User: How does this nanobody sit on its target, a NIF system FeS cluster assembly NifU C-terminal domain-containing protein?

Target: MPELKDKITDRLNELRTFLQSDGGDLEIIAIEGKVVRLKLRGACGGCPHAAMTIKNGLERVLREEIDPEIVIERVI

Starting design: QVQLQESGGGLVQPGGSLRLSCAASGFIKLFDPSYWVRQAPEKGLEWVSTIIAGLGVTYYKDSVKGRFTVSRDNAKNTLYLQMNSLKPEDAAQYYCATEDFFSEDGLYYRGQGTQVTVSS

Co-folded model of the target and the binder:
Amino acid sequence: MPELKDKITDRLNELRTFLQSDGGDLEIIAIEGKVVRLKLRGACGGCPHAAMTIKNGLERVLREEIDPEIVIERVI
Amino acid sequence: QVQLQESGGGLVQPGGSLRLSCAASGFIKLFDPSYWVRQAPEKGLEWVSTIIAGLGVTYYKDSVKGRFTVSRDNAKNTLYLQMNSLKPEDAAQYYCATEDFFSEDGLYYRGQGTQVTVSS
Repeated sequence: MPELKDKITDRLNELRTFLQSDGGDLEIIAIEGKVVRLKLRGACGGCPHAAMTIKNGLERVLREEIDPEIVIERVI
Repeated sequence: QVQLQESGGGLVQPGGSLRLSCAASGFIKLFDPSYWVRQAPEKGLEWVSTIIAGLGVTYYKDSVKGRFTVSRDNAKNTLYLQMNSLKPEDAAQYYCATEDFFSEDGLYYRGQGTQVTVSS
């Protein structure tokens, strides 16, 4: 569904702006149906707890605002 | 470097309310997760709540859902935990904590805590 991919991309780009202001970033690797593969960029190369917490928060935002079946898969 | 100082603890009867505050000496970044954790005597640290201000998301331990509310005032650089309908099992030393996702070392900061006592 092209509209779903566009909605996901637009929302992630909005959040990307806030992440960049904190000194980080995100990169969308692929959107295949309801599975979103993305990479989180920050200074923390060995900080799996915070990265997972942020990924789960992003997933919740997309599920609540766009589609409850969306899954984010974090790419290292 | 961020320093955290908790306050607002005290003695309250069952069913009562308290609001905890966590003042930060430096700006906590919007995407850095912040937590409330607690520790009763001779027990380990227990996670209570998480907030990520930049996403507008909050999470709660099941036993406190509907009774506790975590929030952040970004202008005051202060985290809050509103605790309602307090139970004896909520009595503990309460700490706020934050992770610095954007530092190279992934630093974790925790304050000294504030005591919550629930008794008749």

Reply: Every structure and binding change here is computed, not measured in a lab. Numbering is sequential along each chain, and residues are the binder's unless marked as the target's.

In CDR1, Lys29, Leu30 and Phe31 gather around target Asp22, with Phe31 against target Phe18 and Leu19. In CDR2, Leu55 nestles among target Leu15, Gly57, Leu58 and Val61, while Tyr59 lies against target Arg60. In CDR3, Phe101 covers target Ala50, Ala51 and Ile54, and Phe102 meets target Leu19 and the nearby Gly23 and Gly24.

User: Give me a call on K29Y with Y59L: keep, cut, or indifferent?

Reply: Cut; predicted binding worsens. Lys29 rests on target Asp22, and Tyr59 hydrogen-bonds to the backbone of target Gly57, which a leucine side chain cannot do. The variant cannot be placed reliably, and neither swap can be singled out.

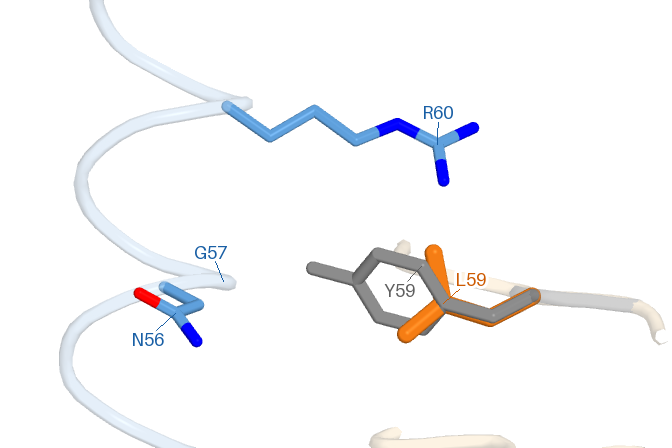
Y59L overlaid on the earlier pose, with the old side chain gray, the new one orange, and target Asn56, Gly57 and Arg60 blue. Each close-up shows one of several predicted models, with close polar atoms joined by dashes; some don't hold up in repeat predictions, and the text doesn't count them.

User: Is Y59P with F102Y a downgrade from the current lead?

Reply: Yes, a predicted downgrade. Proline removes Tyr59's hydrogen-bonding group and constrains the backbone, while tyrosine adds a hydroxyl to the ring beside target Leu19. Either could hurt, but the new pose is uncertain.

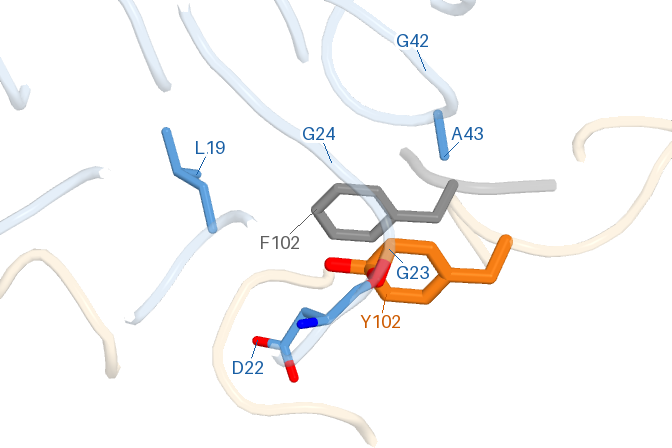
F102Y near target Leu19, Asp22, Gly23 and Gly24.

User: Does Y59V alone make this a weaker binder in the predictions?

Reply: Yes, it is predicted to be weaker, so the start remains the lead. No dependable pose emerges, though valine is probably too short to replace tyrosine against target Gly57 and Arg60.

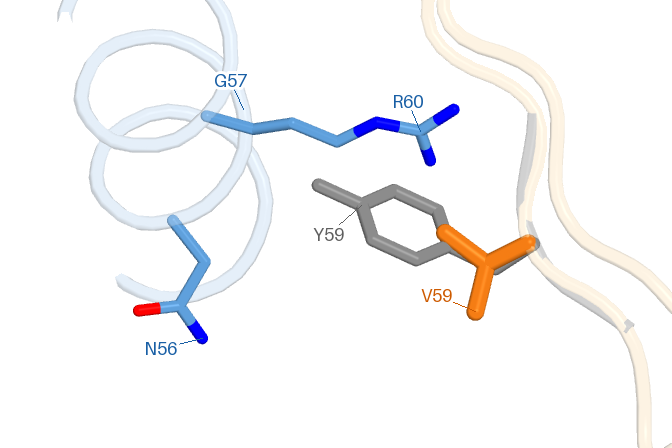
Y59V overlaid on the earlier pose, beside target Asn56, Gly57 and Arg60.

User: Is F31M with Y59M expected to bind more tightly than the current lead?

Reply: Yes, more tightly as modelled, and both swaps carry forward. Met31 preserves phenylalanine's contacts and also leans on target Asp22. Met59 trades target Gly57 and Arg60 for target Asn56, while Val57 moves from target Arg60 to Gly57. Flexible methionine may fit these surfaces better, but this step cannot divide the credit.

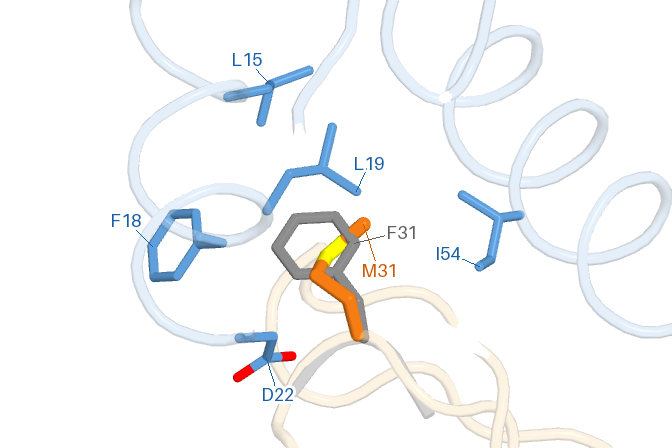
F31M near target Phe18, Leu19 and Asp22.

User: Does F101S give better predicted affinity?

Reply: No, poorer predicted affinity. Phe101 covers target Ala50, Ala51 and Ile54 and shares a backbone hydrogen bond with target Cys44. Serine only grazes that area, and Phe102 loses target Leu19 and Gly24. This patch seems to need hydrophobic bulk.

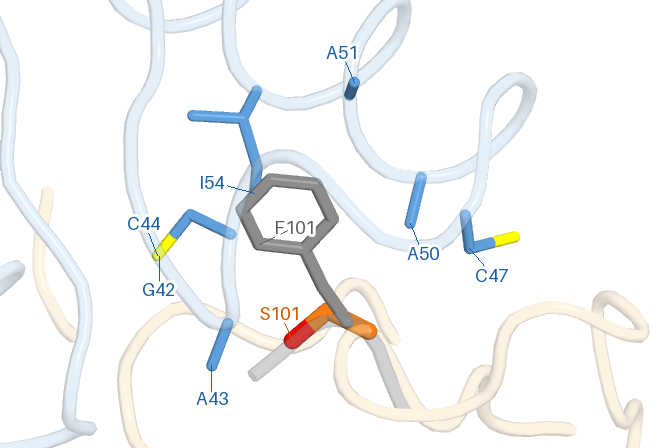
F101S near target Cys44, Ala50, Ala51 and Ile54.

User: Keep, cut, or indifferent on D32S?

Reply: Keep; predicted binding improves, giving a new lead. Both residues merely brush target Asp22, though Phe101 gains contact with target Arg41. Removing a negative charge near that aspartate may ease repulsion.

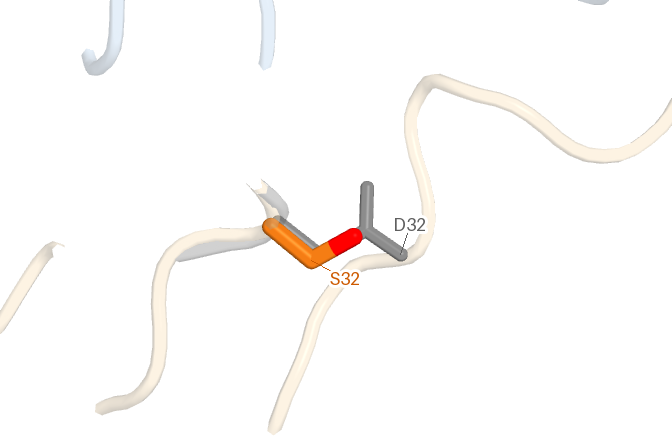
D32S, with no target residue close enough to draw.

User: Should D105E with L107G count as a downgrade?

Reply: No, a large predicted upgrade, and both join the lead. Position 105 makes no lasting target contact either way, while Gly107, unlike leucine, skims target Cys44 and Cys47. Phe101 gains a backbone hydrogen bond to target Ala43, Glu104 settles against that alanine, and Leu55 picks up target Val61. CDR3 may seat better, through either swap or both.

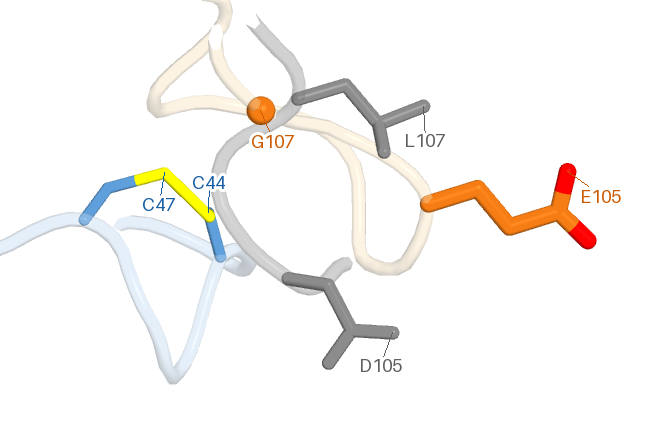
L107G and D105E with target Cys44 and Cys47.

User: Does F102Y alone weaken modelled binding?

Reply: Yes, modelled binding is far weaker. Phe102 fits against target Leu19, Asp22, Gly23, Gly24 and Ile54; tyrosine retains only target Asp22 and Gly24. Phe101 also loses target Arg41 and Gly42. The site apparently has little room for a polar hydroxyl.

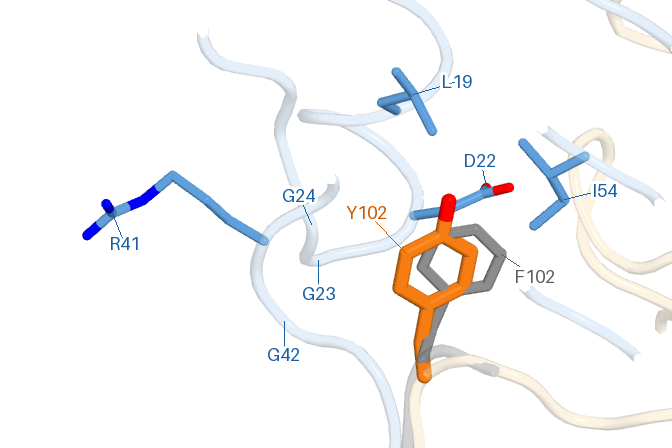
F102Y among target Leu19, Asp22, Gly23, Gly24 and Ile54.

User: Is L55T predicted to bind more tightly than the lead?

Reply: No, it is predicted to bind much less tightly. Leucine spans target Leu15, Gly57, Leu58 and Val61, whereas threonine reaches only the valine. A shorter, more polar side chain probably underfills this hydrophobic patch between helices.

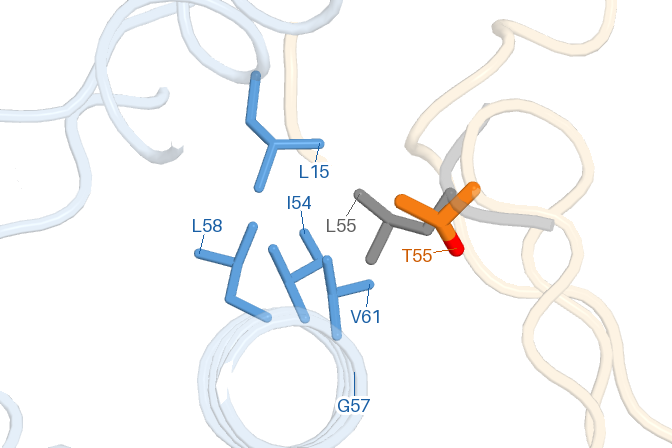
L55T near target Leu15, Gly57, Leu58 and Val61.

User: Does K29R with Y35W improve computed affinity?

Reply: No, computed affinity is about equal, so the lead stays. Arg29 adds a hydrogen bond to the backbone of target Asp22. Trp35 rests on target His49, Ala50 and Thr53 but lacks Tyr35's hydrogen bonds to that histidine and threonine. Leu55 also loses target Leu15 and Val61. Gains and losses may cancel.

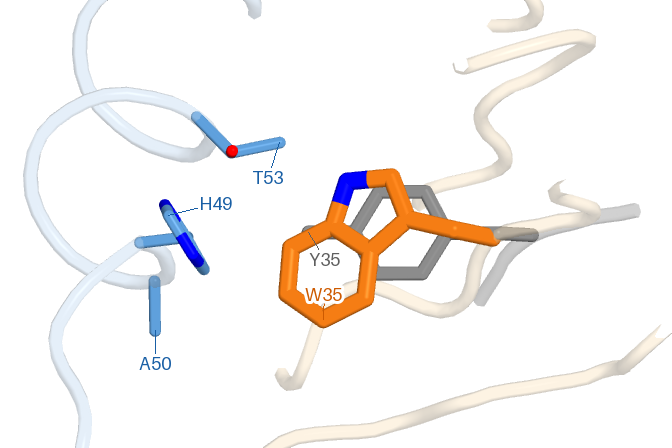
Y35W beside target His49, Ala50 and Thr53.

User: What is your call on M31F with F102Y?

Reply: Cut; predicted binding worsens sharply. Met31 and Phe102 both touch target Leu19 in the lead, but the variant's placement is uncertain. F102Y is already costly alone, so this step says little about position 31.

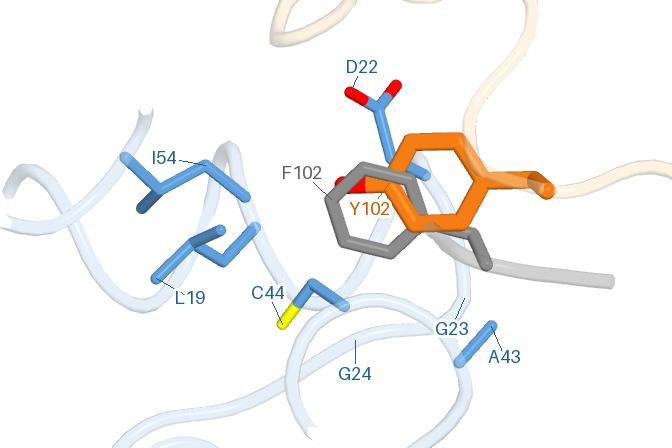
F102Y near target Leu19, Asp22 and Ile54.

User: Is L55Q a downgrade from the current lead?

Reply: Yes, a large predicted downgrade. Glutamine keeps target Gly57 and Val61 but loses target Leu15 and Leu58. The binder shifts, drawing Pro33 and Ile52 off target Thr53 and bringing Phe27 onto target Ser21 and Asp22. As with threonine, polarity seems ill suited here.

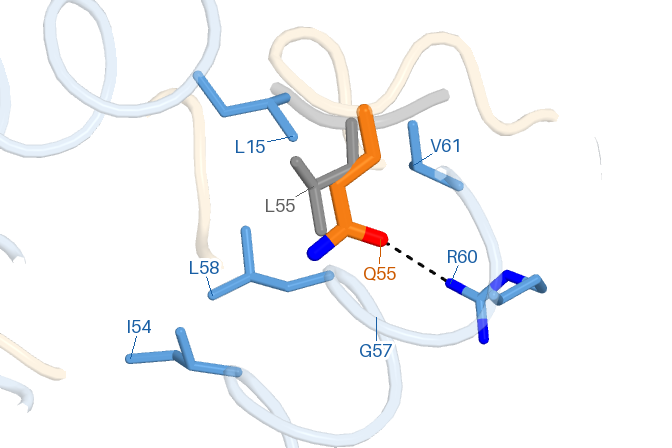
L55Q near target Leu15, Gly57, Leu58 and Val61.

User: Does L30V with V57G weaken predicted binding?

Reply: Yes, it is predicted to be much weaker. Val30 preserves the backbone hydrogen bond to target Asp22, but position 57 loses its contact with target Gly57. Thr58's backbone bond to target Arg60 and Met59's contact with target Asn56 also vanish. That suggests a loosened CDR2, though neither swap is isolated.

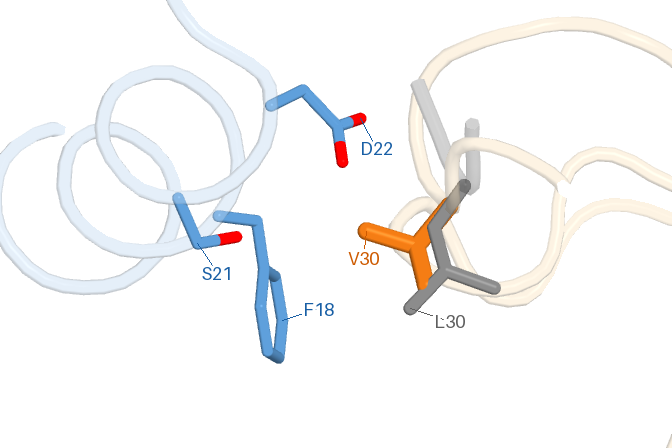
L30V beside target Phe18, Ser21 and Asp22.

User: Does M59Y bind more tightly in the predictions?

Reply: No, less tightly as modelled. Tyrosine leans on target Arg60 instead of Asn56, and Val57 loses target Gly57. This isolates position 59: methionine suits the current lead better than the starting tyrosine does.

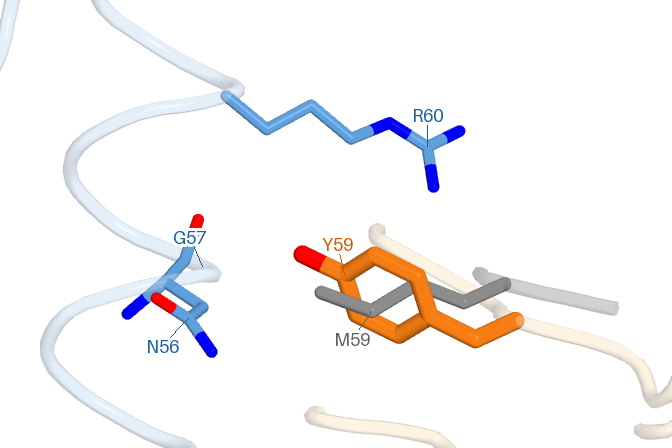
M59Y beside target Asn56, Gly57 and Arg60.

User: Does M59E with F101N give better expected affinity?

Reply: No, far poorer expected affinity, and no trustworthy pose. Glutamate puts a charge where methionine meets target Asn56, and asparagine replaces the ring that bridges the target's Cys44 loop and Ala50 helix. The latter echoes F101S, but either swap could contribute.

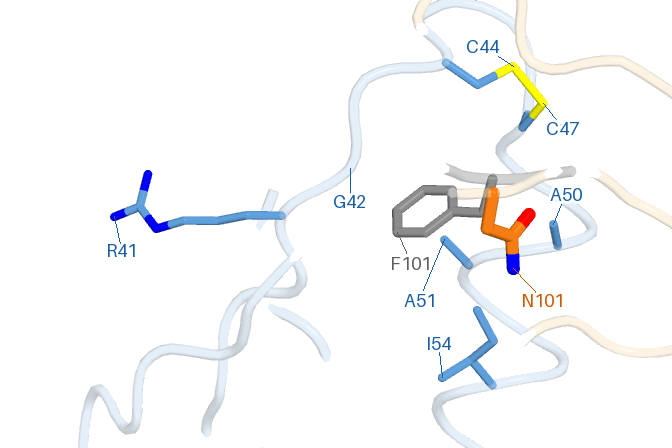
F101N overlaid on the earlier pose, near target Gly42, Cys44, Ala50 and Ile54.

User: Keep, cut, or indifferent on M59W?

Reply: Indifferent; predicted binding is flat, and methionine stays. Tryptophan keeps target Asn56 and adds target Gly57 and Arg60, but Val57 loses that glycine and Phe101 loses target Arg41. The larger ring seems to redistribute contact without net benefit.

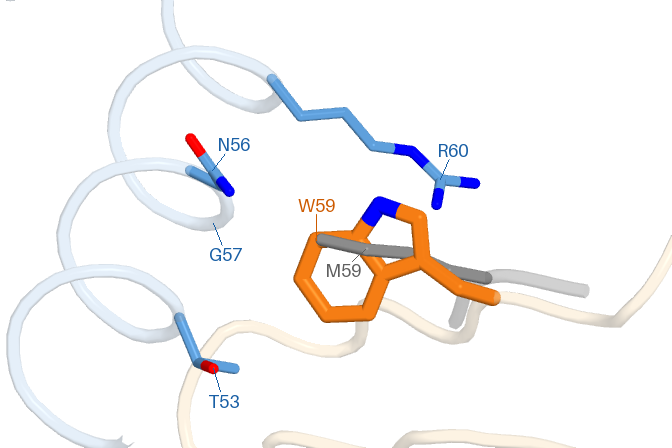
M59W beside target Thr53, Asn56, Gly57 and Arg60.

User: Would E99Q with E104F be a downgrade?

Reply: Yes, a steep predicted downgrade. Glu99 hydrogen-bonds to target His49 and the backbone of target Ala50, while Glu104 touches target Ala43. Neither replacement holds a steady contact, and the binder shifts. Glutamine may not reproduce the carboxylate's bonds, though the two effects cannot be separated.

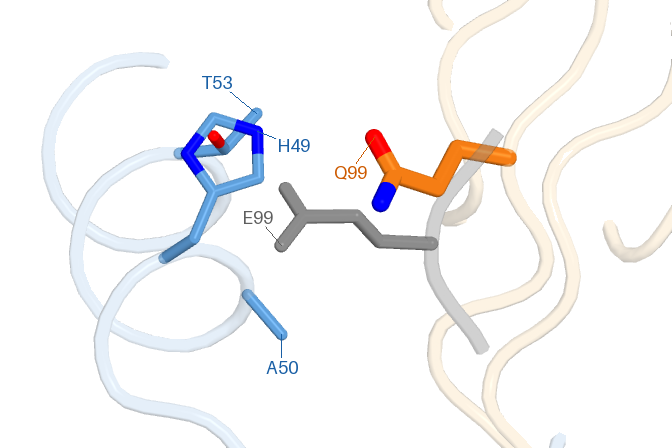
E99Q near target His49, Ala50 and Thr53.

User: Which design is best overall, and what does this target want?

Reply: The best carries F31M, D32S, Y59M, D105E and L107G, and is predicted to bind far better than the start, with a confidently modelled interface.

Final design: QVQLQESGGGLVQPGGSLRLSCAASGFIKLMSPSYWVRQAPEKGLEWVSTIIAGLGVTMYKDSVKGRFTVSRDNAKNTLYLQMNSLKPEDAAQYYCATEDFFSEEGGYYRGQGTQVTVSS

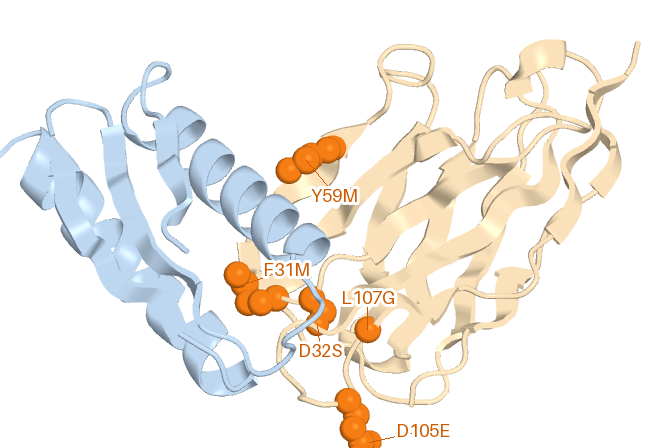
The final complex, target pale blue and binder pale orange, with side chains that differ from the start as orange spheres.

The predictions favor hydrophobic anchors: leucine at 55 between the target's helices, phenylalanine at 101 beside the target's Cys44 loop, and phenylalanine at 102 against target Leu19 and Gly23. Around them, Tyr35 and Glu99 hydrogen-bond to target His49, and the backbones of Leu30 and Met31 hold target Asp22. Position 59 does well with methionine or tryptophan, both reaching target Asn56, and position 32 prefers serine to aspartate. Support for Met31, Val57, Glu99, Glu105 and Gly107 comes only from paired swaps.

The predictions argue against polar replacements at 55 or 101, an added hydroxyl at 102, and valine or a return to tyrosine at 59.